Target, the bromo domain of human bromodomain testis-specific protein: RLTNQLQYLQKVVLKDLWKHSFSWPFQRPVDAVKLQLPDYYTIIKNPMDLNTIKKRLENKYYAKASECIEDFNTMFSNCYLYNKPGDDIVLMAQALEKLFMQKLSQM

Starting nanobody: EVQLLESGGGLVQPGGSLRLSCAASGFRFVFSVMSWVRQAPGKGPEWVSGINIATGDIYYARSVEGRFTISRDNSKNTLYLQMNSLRAEDTAVYYCAKGKPGAKRPGGDTIDHRGQGTLVTVSS

The two are predicted to dock like this:
Amino acid sequence: RLTNQLQYLQKVVLKDLWKHSFSWPFQRPVDAVKLQLPDYYTIIKNPMDLNTIKKRLENKYYAKASECIEDFNTMFSNCYLYNKPGDDIVLMAQALEKLFMQKLSQM
Amino acid sequence: EVQLLESGGGLVQPGGSLRLSCAASGFRFVFSVMSWVRQAPGKGPEWVSGINIATGDIYYARSVEGRFTISRDNSKNTLYLQMNSLRAEDTAVYYCAKGKPGAKRPGGDTIDHRGQGTLVTVSS
Repeated sequence: RLTNQLQYLQKVVLKDLWKHSFSWPFQRPVDAVKLQLPDYYTIIKNPMDLNTIKKRLENKYYAKASECIEDFNTMFSNCYLYNKPGDDIVLMAQALEKLFMQKLSQM
Repeated sequence: EVQLLESGGGLVQPGGSLRLSCAASGFRFVFSVMSWVRQAPGKGPEWVSGINIATGDIYYARSVEGRFTISRDNSKNTLYLQMNSLRAEDTAVYYCAKGKPGAKRPGGDTIDHRGQGTLVTVSS
């Protein structure tokens, strides 16, 4: 079932984040083998990315908007937990999170 | 902070080969875009090759395509440039360079930091 808020998350929030020039590292699940990050899944227990959120929205996986919002926040929190303040990827996640919160405030 | 240390330069005859290395530290190597830039005596800098470390996408300047191969070893935070079929015009100081935060594609206009360079001289 797709609520008005879930439609907004799909058609506005996800769309705008995907278009942001800093979104490219977040558009696929982290491939810890290809990236040679052997500790990634030791530290990150709930991996999340924009494509997984996109597919969950397309397949009506979410019962309510809060579940989808939780997945976005998990994606950002994973980045901050795994990496260090000031890392390029953290700066990119922070810019995306600011846009995310801005779009949510308009919901 | 960001440190980039090039090595492997030297004197080589035309048609020869060299392999340059760049040891990187002070940043998350795997989420960066990296480049090799060269500067011949009396000339401006020329972007040579680049790679998005995360995606593996590789780019070459036309002047070196087919002769140079960029690569990396993420476990060692090291960038490489294999230079084959060297010509006199390849003589330059070669610099390892890190791209600006957020850049997806490496290029001369996206460079944030560079090392001190390693000299390559191609001469008979």

The site included the target's aromatic Trp24 and neighbouring Pro25, a stretch from Lys34 to Leu37, and Tyr82 and Asn83. It continued through the acidic Asp87 and Asp88 to the hydrophobic helix residues Ile89, Leu91 and Met92. Numbering was sequential along each chain, with no antibody scheme applied.

In the starting binder, CDR1 residue Arg28 hydrogen-bonded to the target's Tyr82 backbone and Asn83 and formed a salt bridge with Asp87. Binder Val30 lay against target Leu37, and binder Phe31 against Leu35 and Ile89. Asn52, Ala54 and Thr55 of CDR2 joined Gly102 and Lys104 of CDR3 around target Trp24, while binder Lys98 and Pro101 met target Asp88. Every structure here, and every gain, loss or lack of change, was computed rather than measured.

The first candidate combined Gly99→Glu and Pro101→Val in CDR3, and the modelled interaction got stronger. Position 99 only grazed target Asp88 before and after, and valine kept proline's contacts with target Asp88 and Leu91. Elsewhere, binder Val33 came against target Trp24. Replacing a glycine and a proline changes which backbone shapes a loop prefers, so CDR3 may have settled differently, though neither edit could be credited alone. Both were carried forward in the running best.

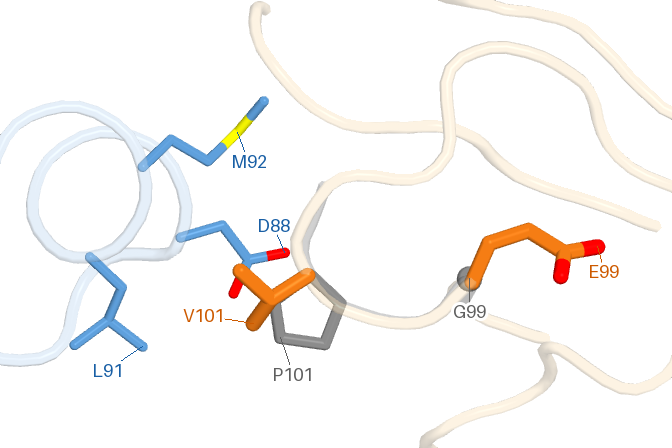
Pro101→Val and Gly99→Glu, with old side chains in gray, new ones in orange, and target Asp88, Leu91 and Met92 in blue. These views use one predicted model apiece and draw its polar contacts as dashes; the text counts only contacts that most of the models share.

Ala54→Pro in CDR2 left the modelled interaction about the same. Proline rested on target Trp24 as alanine had. Binder Arg28 showed its salt bridge to target Asp87 again, and binder Val101 reached target Met92, but these contacts brought no net benefit. The running best kept alanine.

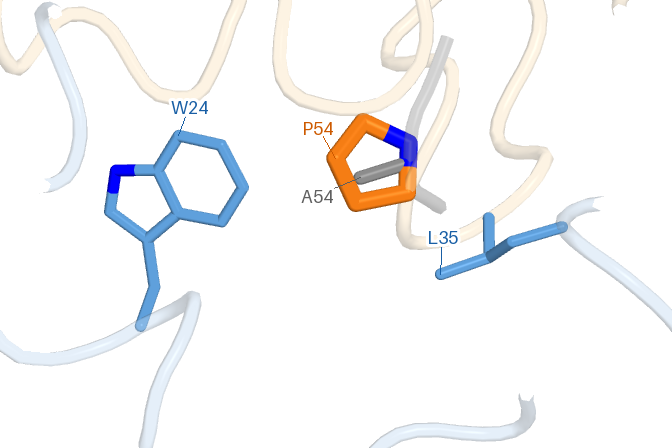
Ala54→Pro beside target Trp24 and Leu35.

With Phe31→Trp in CDR1, the predicted strength was essentially unchanged. The larger ring kept target Leu35 and Ile89 and extended to Pro25. A few contacts appeared elsewhere, while binder Val33 lost target Trp24. Either aromatic side chain seemed to suit this hydrophobic patch, and phenylalanine stayed.

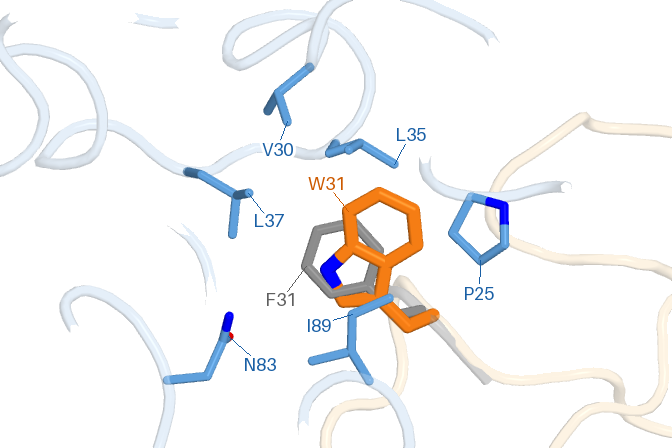
Phe31→Trp among target Pro25, Val30, Leu35, Leu37, Asn83 and Ile89.

The next candidate paired Lys104→Glu with Asp112→Gly in CDR3 and made no appreciable difference to the modelled interaction. Glutamate lay against target Trp24 as lysine had, and position 112 had no steady target contact in either form. Tolerance of a charge reversal suggested that the ring mainly used the side chain's methylene groups, although the two edits could have offset each other. Neither was kept.

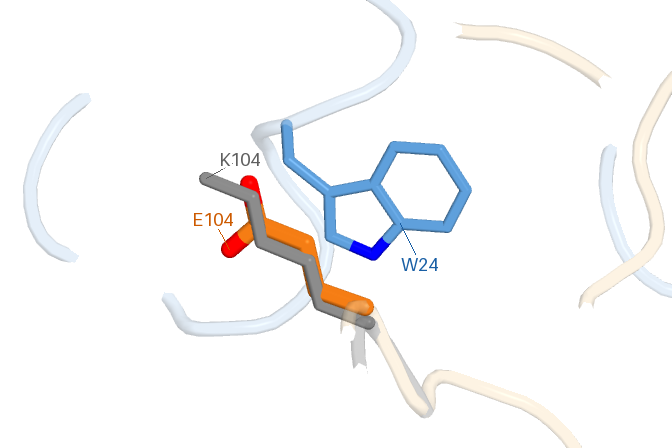
Lys104→Glu next to target Trp24.

Ala54→Val in CDR2 strengthened the modelled interaction. The residue still contacted target Trp24, and binder Phe31 gained a contact with target Tyr82. Valine's two methyl branches probably covered the indole ring more fully than alanine's single methyl could. This candidate became the running best.

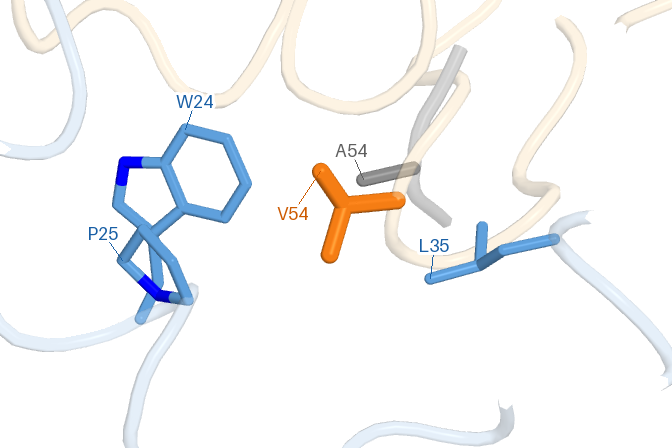
Ala54→Val with target Trp24, Pro25 and Leu35.

After Val101→Lys in CDR3, the modelled interaction got weaker. Lysine retained target Asp88 and Leu91 and reached Met92, but made no salt bridge with the aspartate. Binder Phe31 also lost target Ile89. A charged group beside leucine and methionine may have given up water without enough in return. Valine was retained.

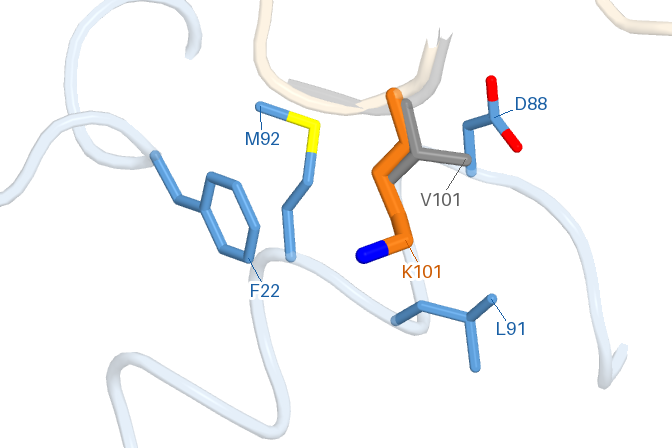
Val101→Lys near target Phe22, Asp88, Leu91 and Met92.

Asp109→Glu and Thr110→Gly, made together in CDR3, left the predicted strength about level. Neither position touched the target steadily, before or after. Binder Asp112 came near the like-charged target Asp88, and binder Phe31 lost target Leu37, with no evident net cost. The running best did not change.

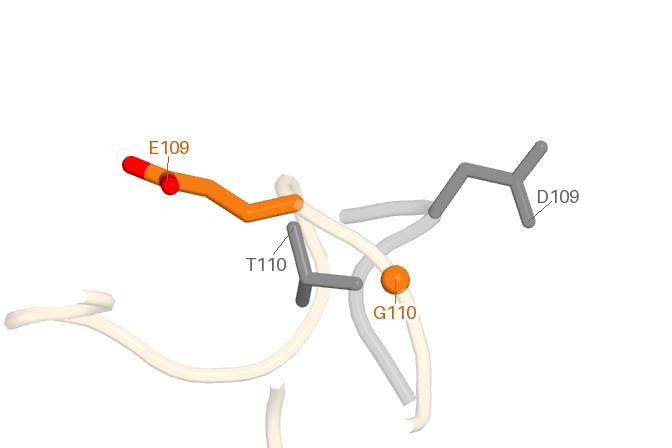
Asp109→Glu and Thr110→Gly, with the old binder laid onto the new pose and no target residue close enough to draw.

Lys104→Ala in CDR3 gave a weaker modelled interaction. Alanine still touched target Trp24, but binder Thr55 lost that ring and binder Phe31 lost target Leu37. Together with the earlier glutamate candidate, this suggested that side-chain length mattered more than charge at position 104. Lysine stayed.

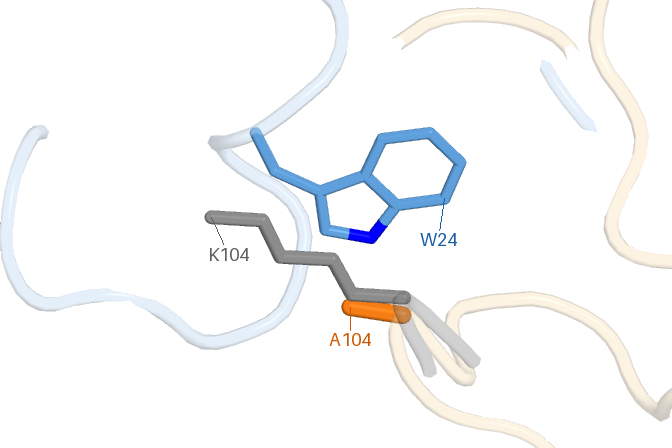
Lys104→Ala beside target Trp24.

When Val54→Phe was tried in CDR2, the modelled interaction weakened. Phenylalanine reached beyond target Trp24 to Pro25 and Leu35, and binder Ser75 gained a backbone hydrogen bond to target Gln36. However, binder Phe31 lost target Leu37 and Tyr82, and binder Asn74 lost its hydrogen bond to the target's Leu35 backbone. The bulky ring apparently gained local contacts by unseating other parts of the binder, and the edit was dropped.

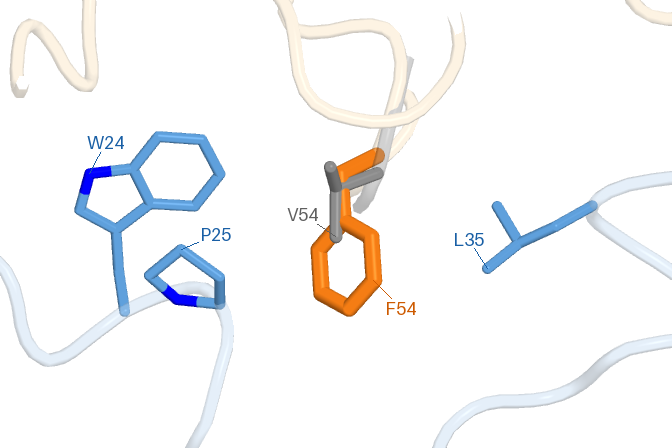
Val54→Phe with target Trp24, Pro25 and Leu35.

A candidate carrying Arg28→Ser in CDR1 and Thr110→Gly in CDR3 made the modelled interaction slightly stronger. Arginine had leaned on target Tyr82 and hydrogen-bonded to its backbone and to Asn83, whereas serine sat against target Asp87. Binder Phe31 now touched target Asn83, perhaps using room the arginine had vacated. Position 110 still made no steady contact, but its share in the small gain could not be separated out. Both edits entered the running best.

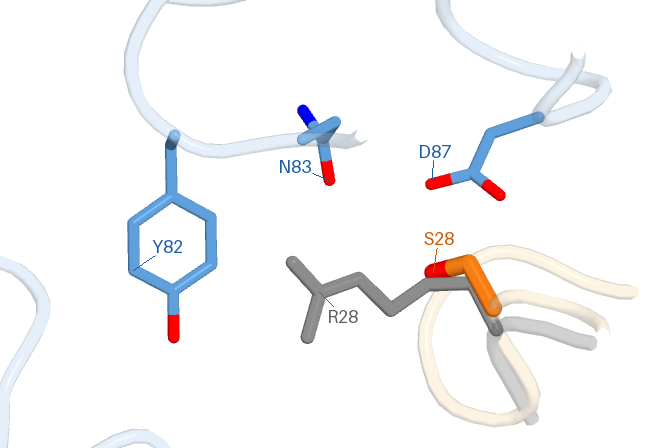
Arg28→Ser near target Tyr82, Asn83 and Asp87.

Ile53→Gly in CDR2 weakened the modelled interaction. Both residues only brushed target Leu35. Binder Val30 gained that leucine as binder Asn74 lost it, and binder Val54 reached target Pro25. These shifts did not explain the decline. Isoleucine remained in the running best.

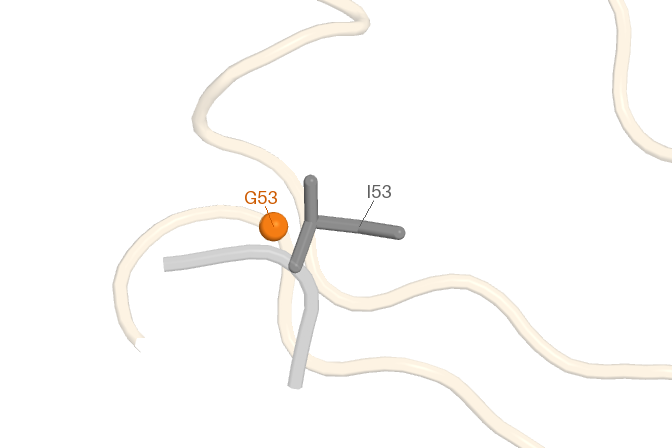
Ile53→Gly, with no target residue near enough to be shown.

Binder Val30→Asn in CDR1 lowered the predicted strength. Asparagine kept target Leu37 and added a hydrogen bond to the Leu35 backbone, while binder Ser75 bonded through its backbone to target Gln36. Against that, binder Ser28 lost target Asp87, and binder Phe31 lost target Asn83 and Ile89. The new bonds probably could not repay the poorer packing and the cost of placing an amide against leucine. Valine was kept.

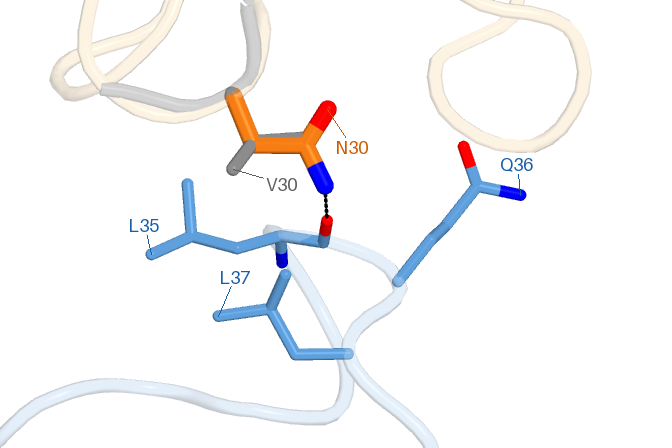
Binder Val30→Asn alongside target Leu35, Gln36 and Leu37.

With Phe29→Ile in CDR1, the modelled interaction became slightly stronger. Neither residue held a steady target contact, so the effect was probably indirect, through the seating of the loop. Binder Phe31 gained the target's Val30, binder Val54 gained target Pro25, and framework Arg72 hydrogen-bonded to the target's Leu35 backbone. Packing was lost between binder Ser28 and target Asp87, and between binder Asn74 and target Leu35 and Gln36. The edit was carried forward.

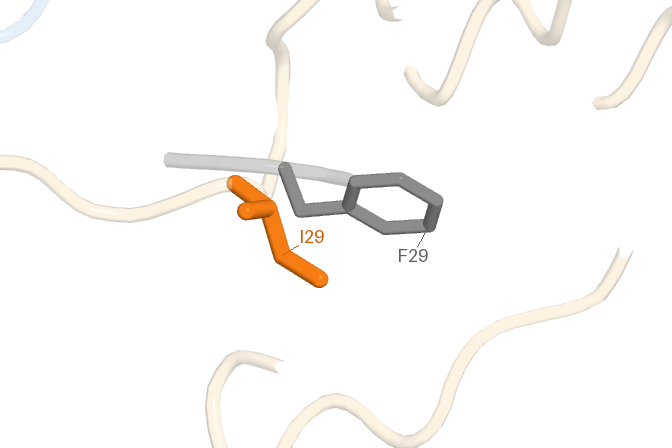
Phe29→Ile, with no target residue within drawing distance.

Ile53→Gly was tried again, now alongside Ile29, and the modelled interaction got stronger. Position 53 still only skimmed target Leu35. Binder Thr55 lost its packing against target Trp24, and binder Arg72 and Asn74 lost hydrogen bonds to the target backbone at Leu35 and Gln36 respectively, so the contacts did not account for the gain. The two backgrounds differed only at position 29, suggesting that the value of a flexible glycine in CDR2 depended on how CDR1 was packed. This candidate became the running best.

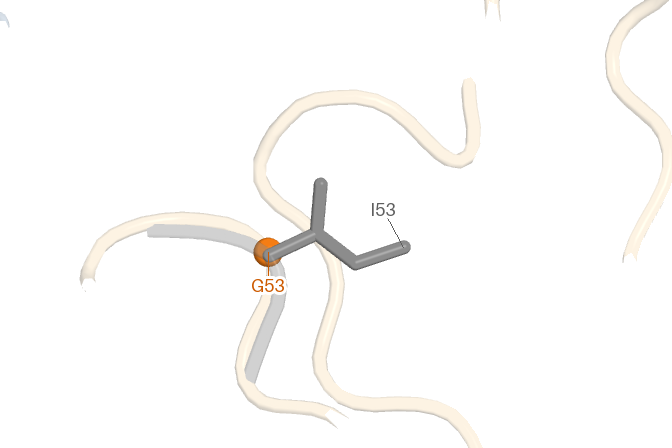
Ile53→Gly in the Ile29 background, with no target residue close enough to appear.

The best design overall: EVQLLESGGGLVQPGGSLRLSCAASGFSIVFSVMSWVRQAPGKGPEWVSGINGVTGDIYYARSVEGRFTISRDNSKNTLYLQMNSLRAEDTAVYYCAKEKVGAKRPGGDGIDHRGQGTLVTVSS

It carried Arg28→Ser, Phe29→Ile, Ile53→Gly, Ala54→Val, Gly99→Glu, Pro101→Val and Thr110→Gly. Its modelled interaction was far stronger than that of the starting design, and its interface was predicted with confidence.

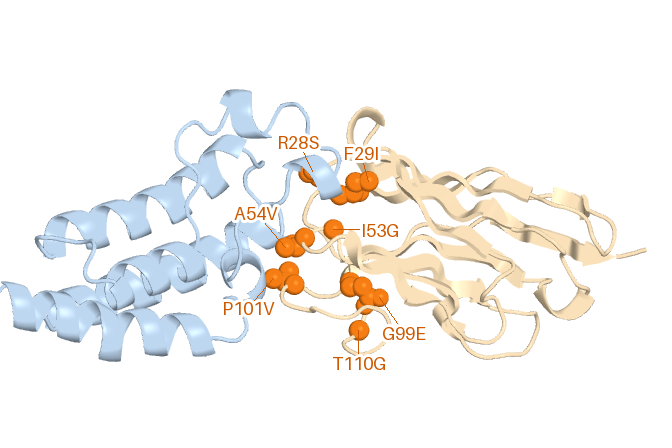
The whole final complex, with the target in pale blue, the binder in pale orange, and side chains that differ from the start as orange spheres.

Taken together, the predictions favored a binder that surrounded target Trp24, here with Val33, Asn52, Val54, Lys104 and a backbone hydrogen bond from Gly102. Position 54 did best with a compact, branched hydrophobe, and position 104 with a long side chain. In CDR1, they favored a nonpolar Val30 against target Leu37 and an aromatic residue at 31, where phenylalanine spanned target Val30, Leu37, Tyr82, Asn83 and Ile89 and tryptophan had offered no advantage. A small serine fitted at binder position 28. In CDR3, Lys98 supplied the salt bridge to target Asp88, while an uncharged Val101 lay against target Phe22 and Asp88. Binder Thr55 and Asn74 added hydrogen bonds to target Lys34 and Leu35.

The predictions disfavored a bulky ring at binder position 54, alanine at 104, lysine at 101 and asparagine at 30. Each of these cost Phe31 part of its packing, even when the edited residue gained contacts of its own. Glycine at 53 was favored with isoleucine at 29 and disfavored with phenylalanine there, so those two positions were best treated as a pair.